The target is the lasso peptide biosynthesis B2 protein from Cohnella.

Target sequence: MNALRRVARIASTDSLDRRMFLEALAYLTWARLLLLLPFHKYARFLGQPMTETAQDTEPGSRESASRVSSAIRRAGRLTPLDTRCLVRAIAAMKMLQRREVETTLYLGTAKDKDGRMIAHAWLRCGNQYVTGAEEMRGFTVVGKFARHTFQRNMRDRNGSNR

Starting minibinder: NIGPDYTPEEKAIYDSMETSPKIMATIQKFYVKSLQLYQKGEEPKNDTPDNIGLTPEEKITKRVAIKMMKFMFTPDWLKLFNQ

Predicted complex (target, then binder):
């Protein structure tokens, strides 16, 4: 009954939401496979190291970021829990890259109550967090990666066109 | 205990990263250099010509950055995210 009810909900949503849910499942799987590689091999897919994108939200980016955040949250419920925050941040980053939305991925460390090192990953788009915001407090950033859009890169290179 | 094996000096630097922009800038510099070396198939070293002009604090900070990068290549790195 619950599985049938979930299928009925998916079938009744609009076409865009259904496509984004399936896209999120695909990129969550892809991100998990990516993590089978050593860090230095996948780090270049995360963006330019120790750089951040702008804090101001670009026009149109807020809706895209909100839809991707929702799709990753919904699809992520069907995926394994181990390394969840890193997998979700990478998948969301890729979905937003496809939509010409720049992101910053953060890697942070902290200590738990027993003094053991723990880590967390979260993704930001403009002034909004796409994944991992609920647990990011208390973490010290040890890595950050900015992924700029192709359109922004072209403007920056040409400077004088317009 | 999962994590880089920091000496007491290095741990003090690590714990200061959030509150010291100077320490953070040094960490970022050597973190990026270390990543670039690994991507070329080379291993970062503590005793290099880059040490010319570094304060004692900056030398310790370089060791912290290199140890963190080396740890991120180990299988234990991903286990930190299972909280």
């Amino acid at each position: 009954m619950n599985a049938l009810r979930r299928v009925a909900r998916i079938a009744s949503t609009d076409s865009l939401d259904r496509r984004m849910f399936l896209e999120a499942l695909a990129y969550l799987t892809w991100a998990r496979l990516l993590l089978l590689l050593p860090f230095h091999k996948y780090a270049r897919f995360l963006g330019q190291p120790m750089t951040e994108t702008a804090q101001d939200t670009e026009p149109g980016s807020r809706e895209s970021a909100s839809r991707v955040s929702s799709a990753i949250r919904r699809a992520g419920r069907l995926t394994p829990l181990d390394t969840r925050c890193l997998v979700r941040a990478i998948a969301a980053m890729k979905m937003l890259q496809r939509r010409e939305v720049e992101t910053t991925l953060y890697l942070g460390t902290a200590k738990d109550k027993d003094g053991r090192m723990i880590a967390h990953a979260w993704l930001r788009c403009g002034n909004q967090y796409v994944t991992g915001a609920e647990e990011m407090r208390g973490f010290t950033v040890v890595g950050k990666f900015a992924r700029h859009t192709f359109q922004r890169n072209m403007r920056d290179r040409n400077g004088s066109n317009r | 205990n999962i994590g880089p094996d920091y000496t007491p000096e290095e741990k003090a630097i690590y714990d200061s990263m959030e509150t010291s922009p100077k320490i953070m800038a040094t960490i970022q510099k050597f973190y990026v250099k270390s990543l670039q070396l690994y991507q070329k198939g080379e291993e970062p070293k503590n005793d290099t010509p880059d040490n010319i002009g570094l304060t004692p604090e900056e030398k310790i900070t370089k060791r912290v950055a290199i140890k963190m990068m080396k740890f991120m290549f180990t299988p234990d790195w991903l286990k930190l995210f299972n909280q």

All structures and binding outcomes here come from computation, not from experiment.

If the binder mutant M69Y/Q83W were made, would it lose grip on the target?

Result: Yes, its grip is predicted to loosen. In binder helix 3, M69 rests against target F39, whereas Y69 finds no steady partner. At the binder's tail, W83 touches target I118 but gives up a hydrogen bond to the target's A119 backbone. Either substitution could be responsible, and neither is kept.

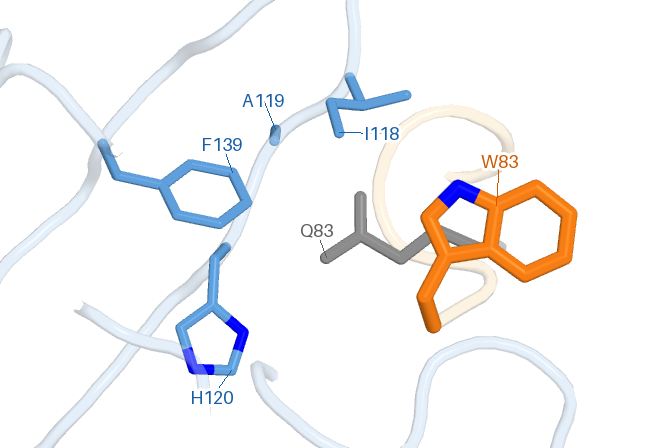
Q83W near target I118, A119 and H120, with the old side chain gray, the new one orange and target residues blue. Dashes in these pictures mark polar contacts in a single prediction; only those that persist from model to model count as bonds in the text.

What's the verdict on Y14F?

Result: Neutral, with predicted binding unchanged. Removing the hydroxyl from this helix 1 residue ends a hydrogen bond to target T109, while the ring still meets target M117. The bond appears dispensable, and the starting design remains the best so far.

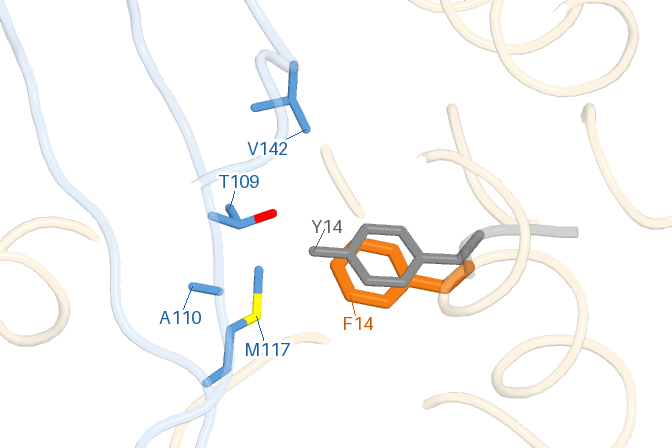
Y14F beside target T109 and M117.

Assume F81E were introduced. Is binding predicted to drop?

Result: Yes, it is predicted to drop sharply. In helix 4, F81 nestles among target T83, C85, L86, L107, A119, H120 and A121. Glutamate only touches C85 and hydrogen-bonds to H120, and the binder shifts on the target. A negative charge is plausibly costly in this largely nonpolar pocket, so F81 stays.

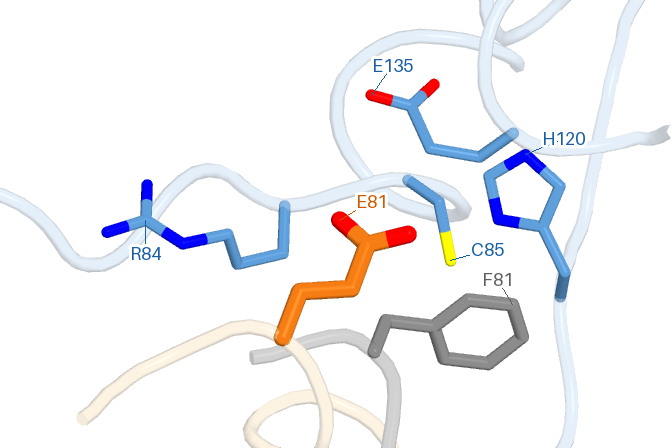
F81E near target R84, C85 and H120, with the old binder laid onto the new pose.

What is the expected outcome of E18K/L80M relative to the best design so far?

Result: Binding is predicted to improve. In helix 1, K18 keeps the contact with target T140 and adds a hydrogen bond to the target's G138 backbone. In helix 4, M80 preserves leucine's contacts with target M117, I118 and A119 and also reaches T109. Their contributions cannot be separated here, and both are carried forward.

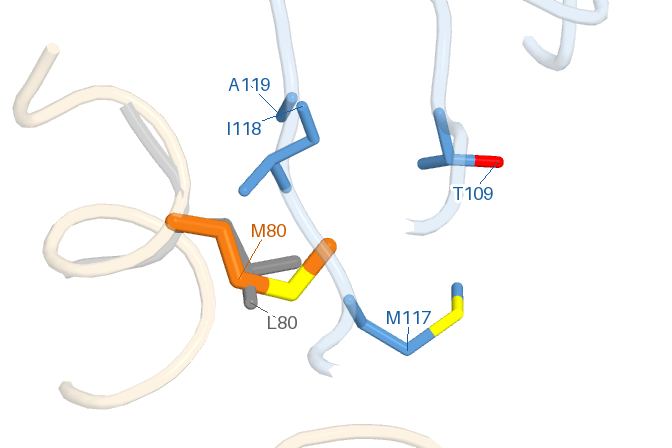
L80M among target T109, M117, I118 and A119.

How does the Q39Y/N82R mutant fare against the best design so far?

Result: It is predicted to fare far worse. In helix 2, Y39 still lies against target H40 and R44 but loses the hydrogen bonds to both. In the tail, R82 leaves target D82 and T83 for I118 and a salt bridge with D112, coming close to the target's positively charged R116. That repulsion may contribute, though neither substitution is tested alone. Both are dropped.

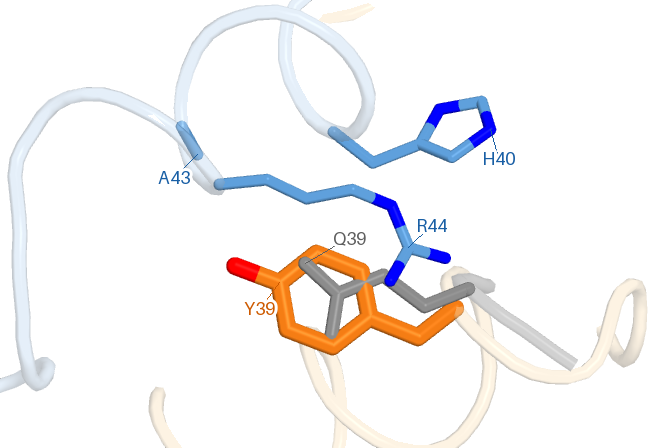
Q39Y beside target H40, A43 and R44.

If the F73N mutant were made, would it lose grip on the target?

Result: No, its modelled grip tightens. In helix 3, F73 leans on target P38 and H40. The smaller asparagine hydrogen-bonds to the backbone of target F39 and H40, and to the H40 side chain. Its amide probably satisfies polar groups that a phenyl ring can only cover. F73N is carried forward.

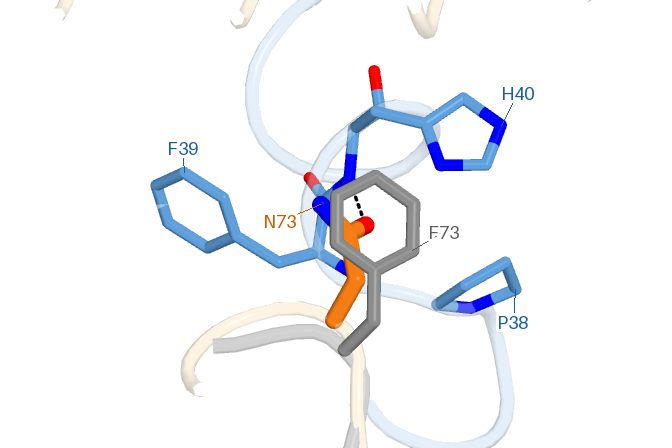
F73N beside target P38, F39 and H40.

What's the verdict on L35V in the binder?

Result: Strongly unfavourable, with much weaker predicted binding. From helix 2, leucine reaches target F39, H40, A43 and P49, while valine makes no lasting contact. Both are hydrophobic, so the likely problem is valine's shorter reach, perhaps compounded by its lower preference for helices. The binder keeps L35.

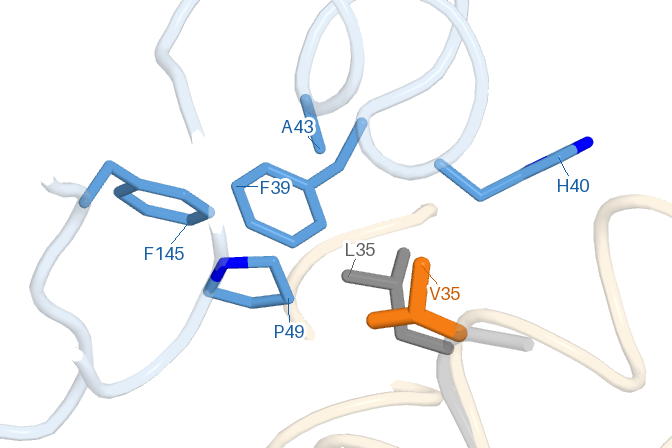
Binder L35V facing target F39, H40, A43 and P49.

Assume K18H/Q39W were introduced. Is binding predicted to drop?

Result: No, it is predicted to stay level. Binder H18 only grazes target T140, while W39 retains the hydrogen bonds to target H40 and R44 and spreads onto A43 and P49. A loss and a gain may cancel, or both may matter little. Neither substitution is kept.

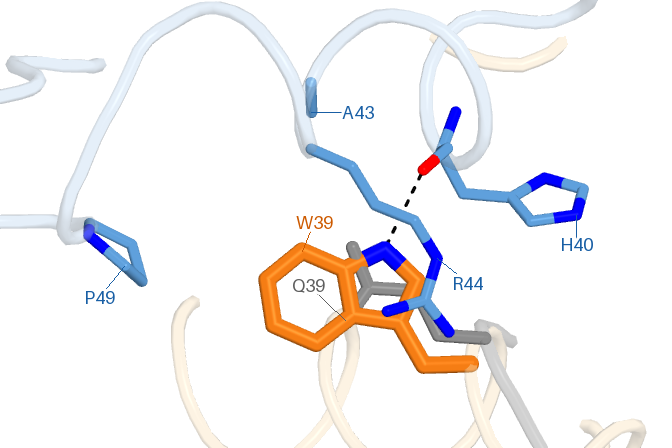
Q39W with target H40, A43, R44 and P49.

What outcome is expected for I27Y/M80L relative to the best design so far?

Result: Stronger binding is expected. In helix 2, I27 has no stable target partner, but tyrosine reaches target M50 and V142 and hydrogen-bonds to the V142 backbone. M80L restores the starting leucine, giving up its position's contact with target T109. The tyrosine is the likelier source of the gain, although it is not isolated. Both substitutions are carried forward.

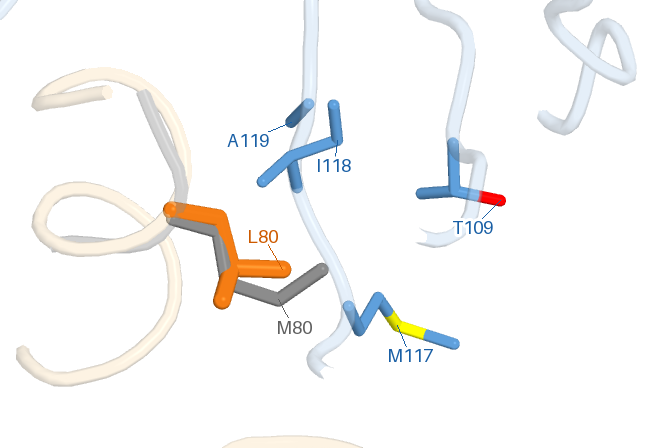
M80L among target T109, M117, I118 and A119.

How does Y31F/V32L fare against the best design so far?

Result: About equally, by prediction. In helix 2, F31 meets target F39 and M50 as tyrosine does, suggesting that the hydroxyl adds little. Binder L32 holds on to target P49 but loses M50. The pair is not adopted.

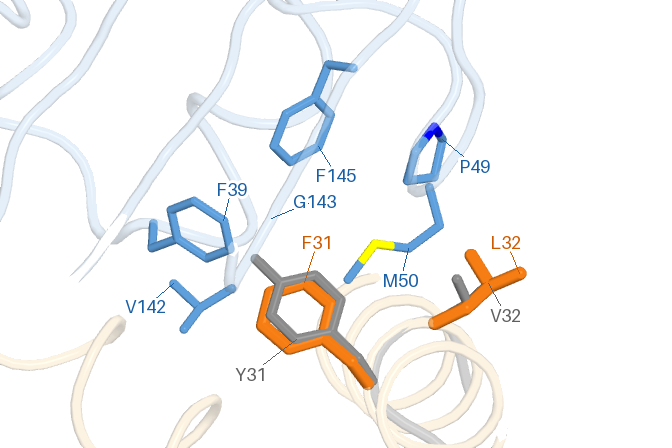
Y31F/V32L near target F39, P49 and M50.

If the L78I mutant were made, would its grip loosen?

Result: No, its computed grip stays about the same. This helix 4 position still touches the target's L35 and now also meets target T83. Either hydrophobic isomer seems to serve, and L78 stays.

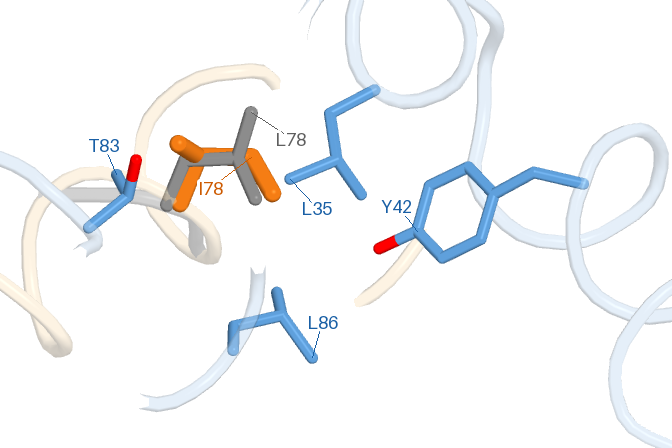
L78I near target L35 and T83.

What's the verdict on Q39E?

Result: Neutral, with no clear change in predicted binding. Glutamate stays against target R44 but loses the H40 contact and the hydrogen bonds to both residues. Those bonds therefore seem inessential, which points toward N82R in the earlier Q39Y/N82R loss, without proving it. Q39 is retained.

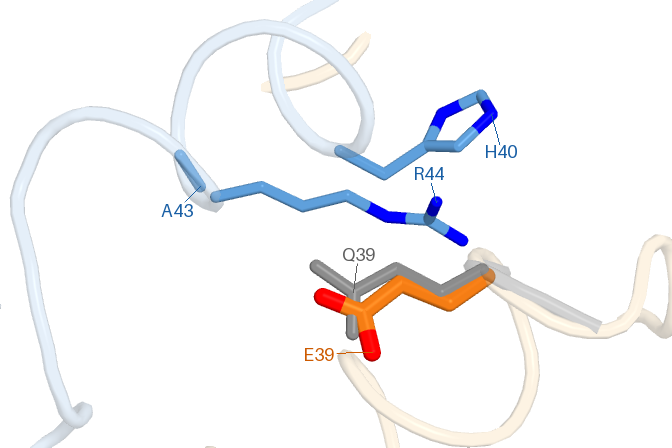
Q39E beside target H40, A43 and R44.

Assume Y27H were introduced. Is binding predicted to fall?

Result: No, it is predicted to hold level. Histidine gives up tyrosine's packing against target M50 and V142 but keeps the hydrogen bond to the V142 backbone. That shared bond, which an isoleucine side chain cannot make, may be what counts here. Y27 stays.

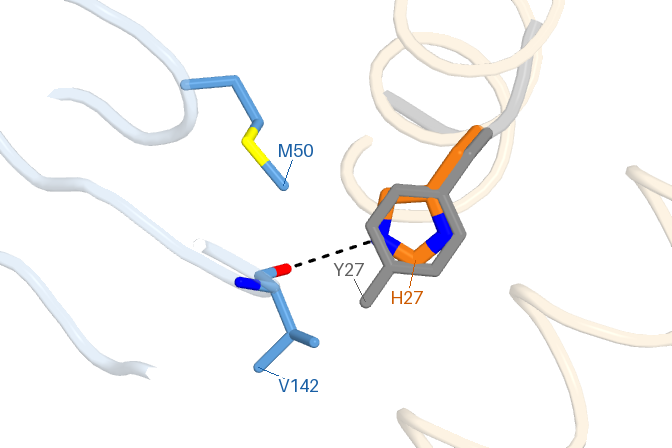
Y27H beside target M50 and V142.

What is the expected outcome of F81Y/Q83Y relative to the best design so far?

Result: Predicted binding is comparable. Binder Y81 occupies the same target pocket as phenylalanine, around C85, L86 and H120, and Y83 touches target I118 as glutamine now does. With the same partners at both positions, little seems to be gained, and neither substitution is kept.

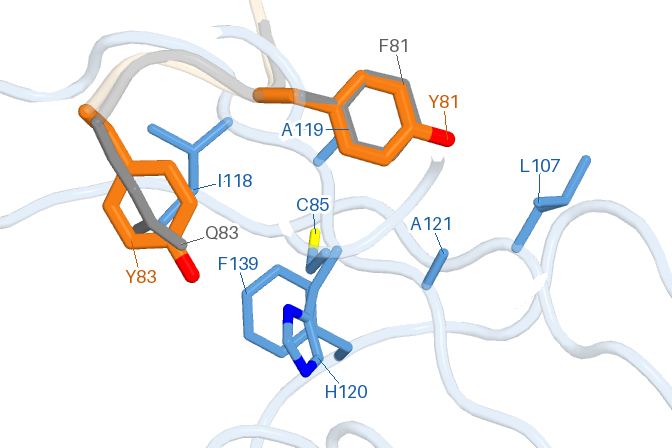
F81Y/Q83Y near target C85, I118, A119 and H120.

How does L80V fare compared with the best design so far?

Result: It is predicted to fare about equally. Valine still contacts target M117, I118 and A119 and keeps the main-chain hydrogen bond with A119, which needs no particular side chain. A few contacts elsewhere disappear without evident cost. L80 remains.

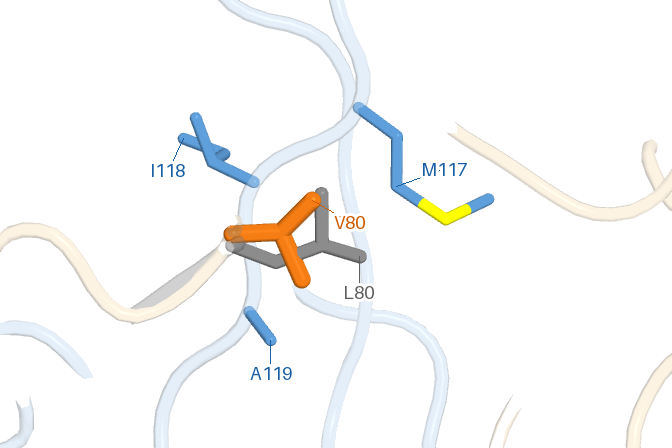
L80V against target M117, I118 and A119.

If the I2R/F81R mutant were made, would it lose grip on the target?

Result: No, its predicted grip is about the same. Binder position 2, in a loop, only brushes target M117 either way. R81 loses the pocket contacts and takes over from binder L80 the main-chain bond with target A119, while binder N82 lets go of target D82 and T83. The contacts do not explain why this costs so little, but the result suggests that F81E suffers from its negative charge or shifted pose more than from losing the ring. Neither substitution is kept.

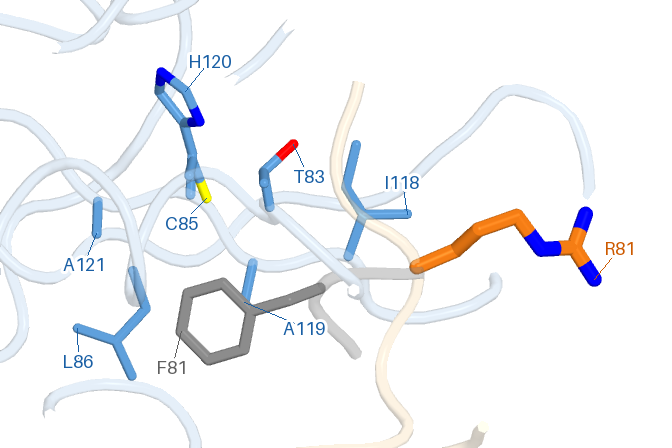
F81R near target T83, C85, L86 and A119.

The best design overall carries E18K/I27Y/F73N and is predicted to bind far better than the start, with a confidently modelled interface.

Final sequence: NIGPDYTPEEKAIYDSMKTSPKIMATYQKFYVKSLQLYQKGEEPKNDTPDNIGLTPEEKITKRVAIKMMKFMNTPDWLKLFNQ

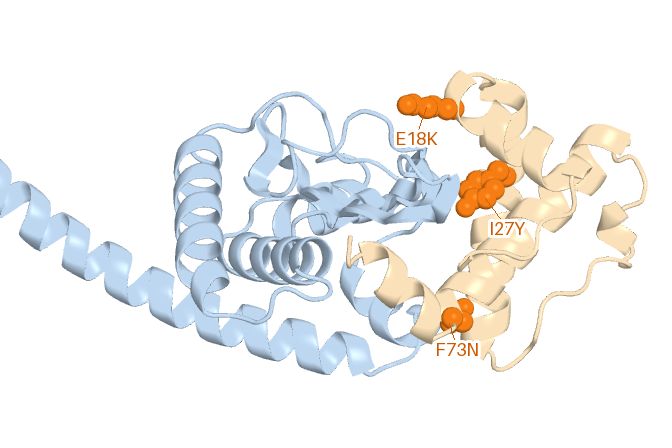
The final complex, with the target pale blue, the binder pale orange and side chains that differ from the start as orange spheres.

The predictions favor a binder with leucine at position 35, long enough to reach the target patch of F39, H40, A43 and P49. They also favor side chains that hydrogen-bond to the target's backbone: asparagine at binder position 73 for target F39 and H40, and probably tyrosine or histidine at 27 for target V142. Lysine at binder position 18 may help, though it improves the prediction only as part of a pair.

Binder helix 4 lies along target M117 to A121 and nearby residues, and is more forgiving. It accepts leucine or isoleucine at 78, leucine or valine at 80, and phenylalanine at 81 or, in paired mutants, tyrosine or even arginine. Binder positions 14, 31, 32 and 39 also tolerate some change. The substitutions to avoid are valine at 35 and glutamate at 81, along with the combinations M69Y/Q83W and Q39Y/N82R.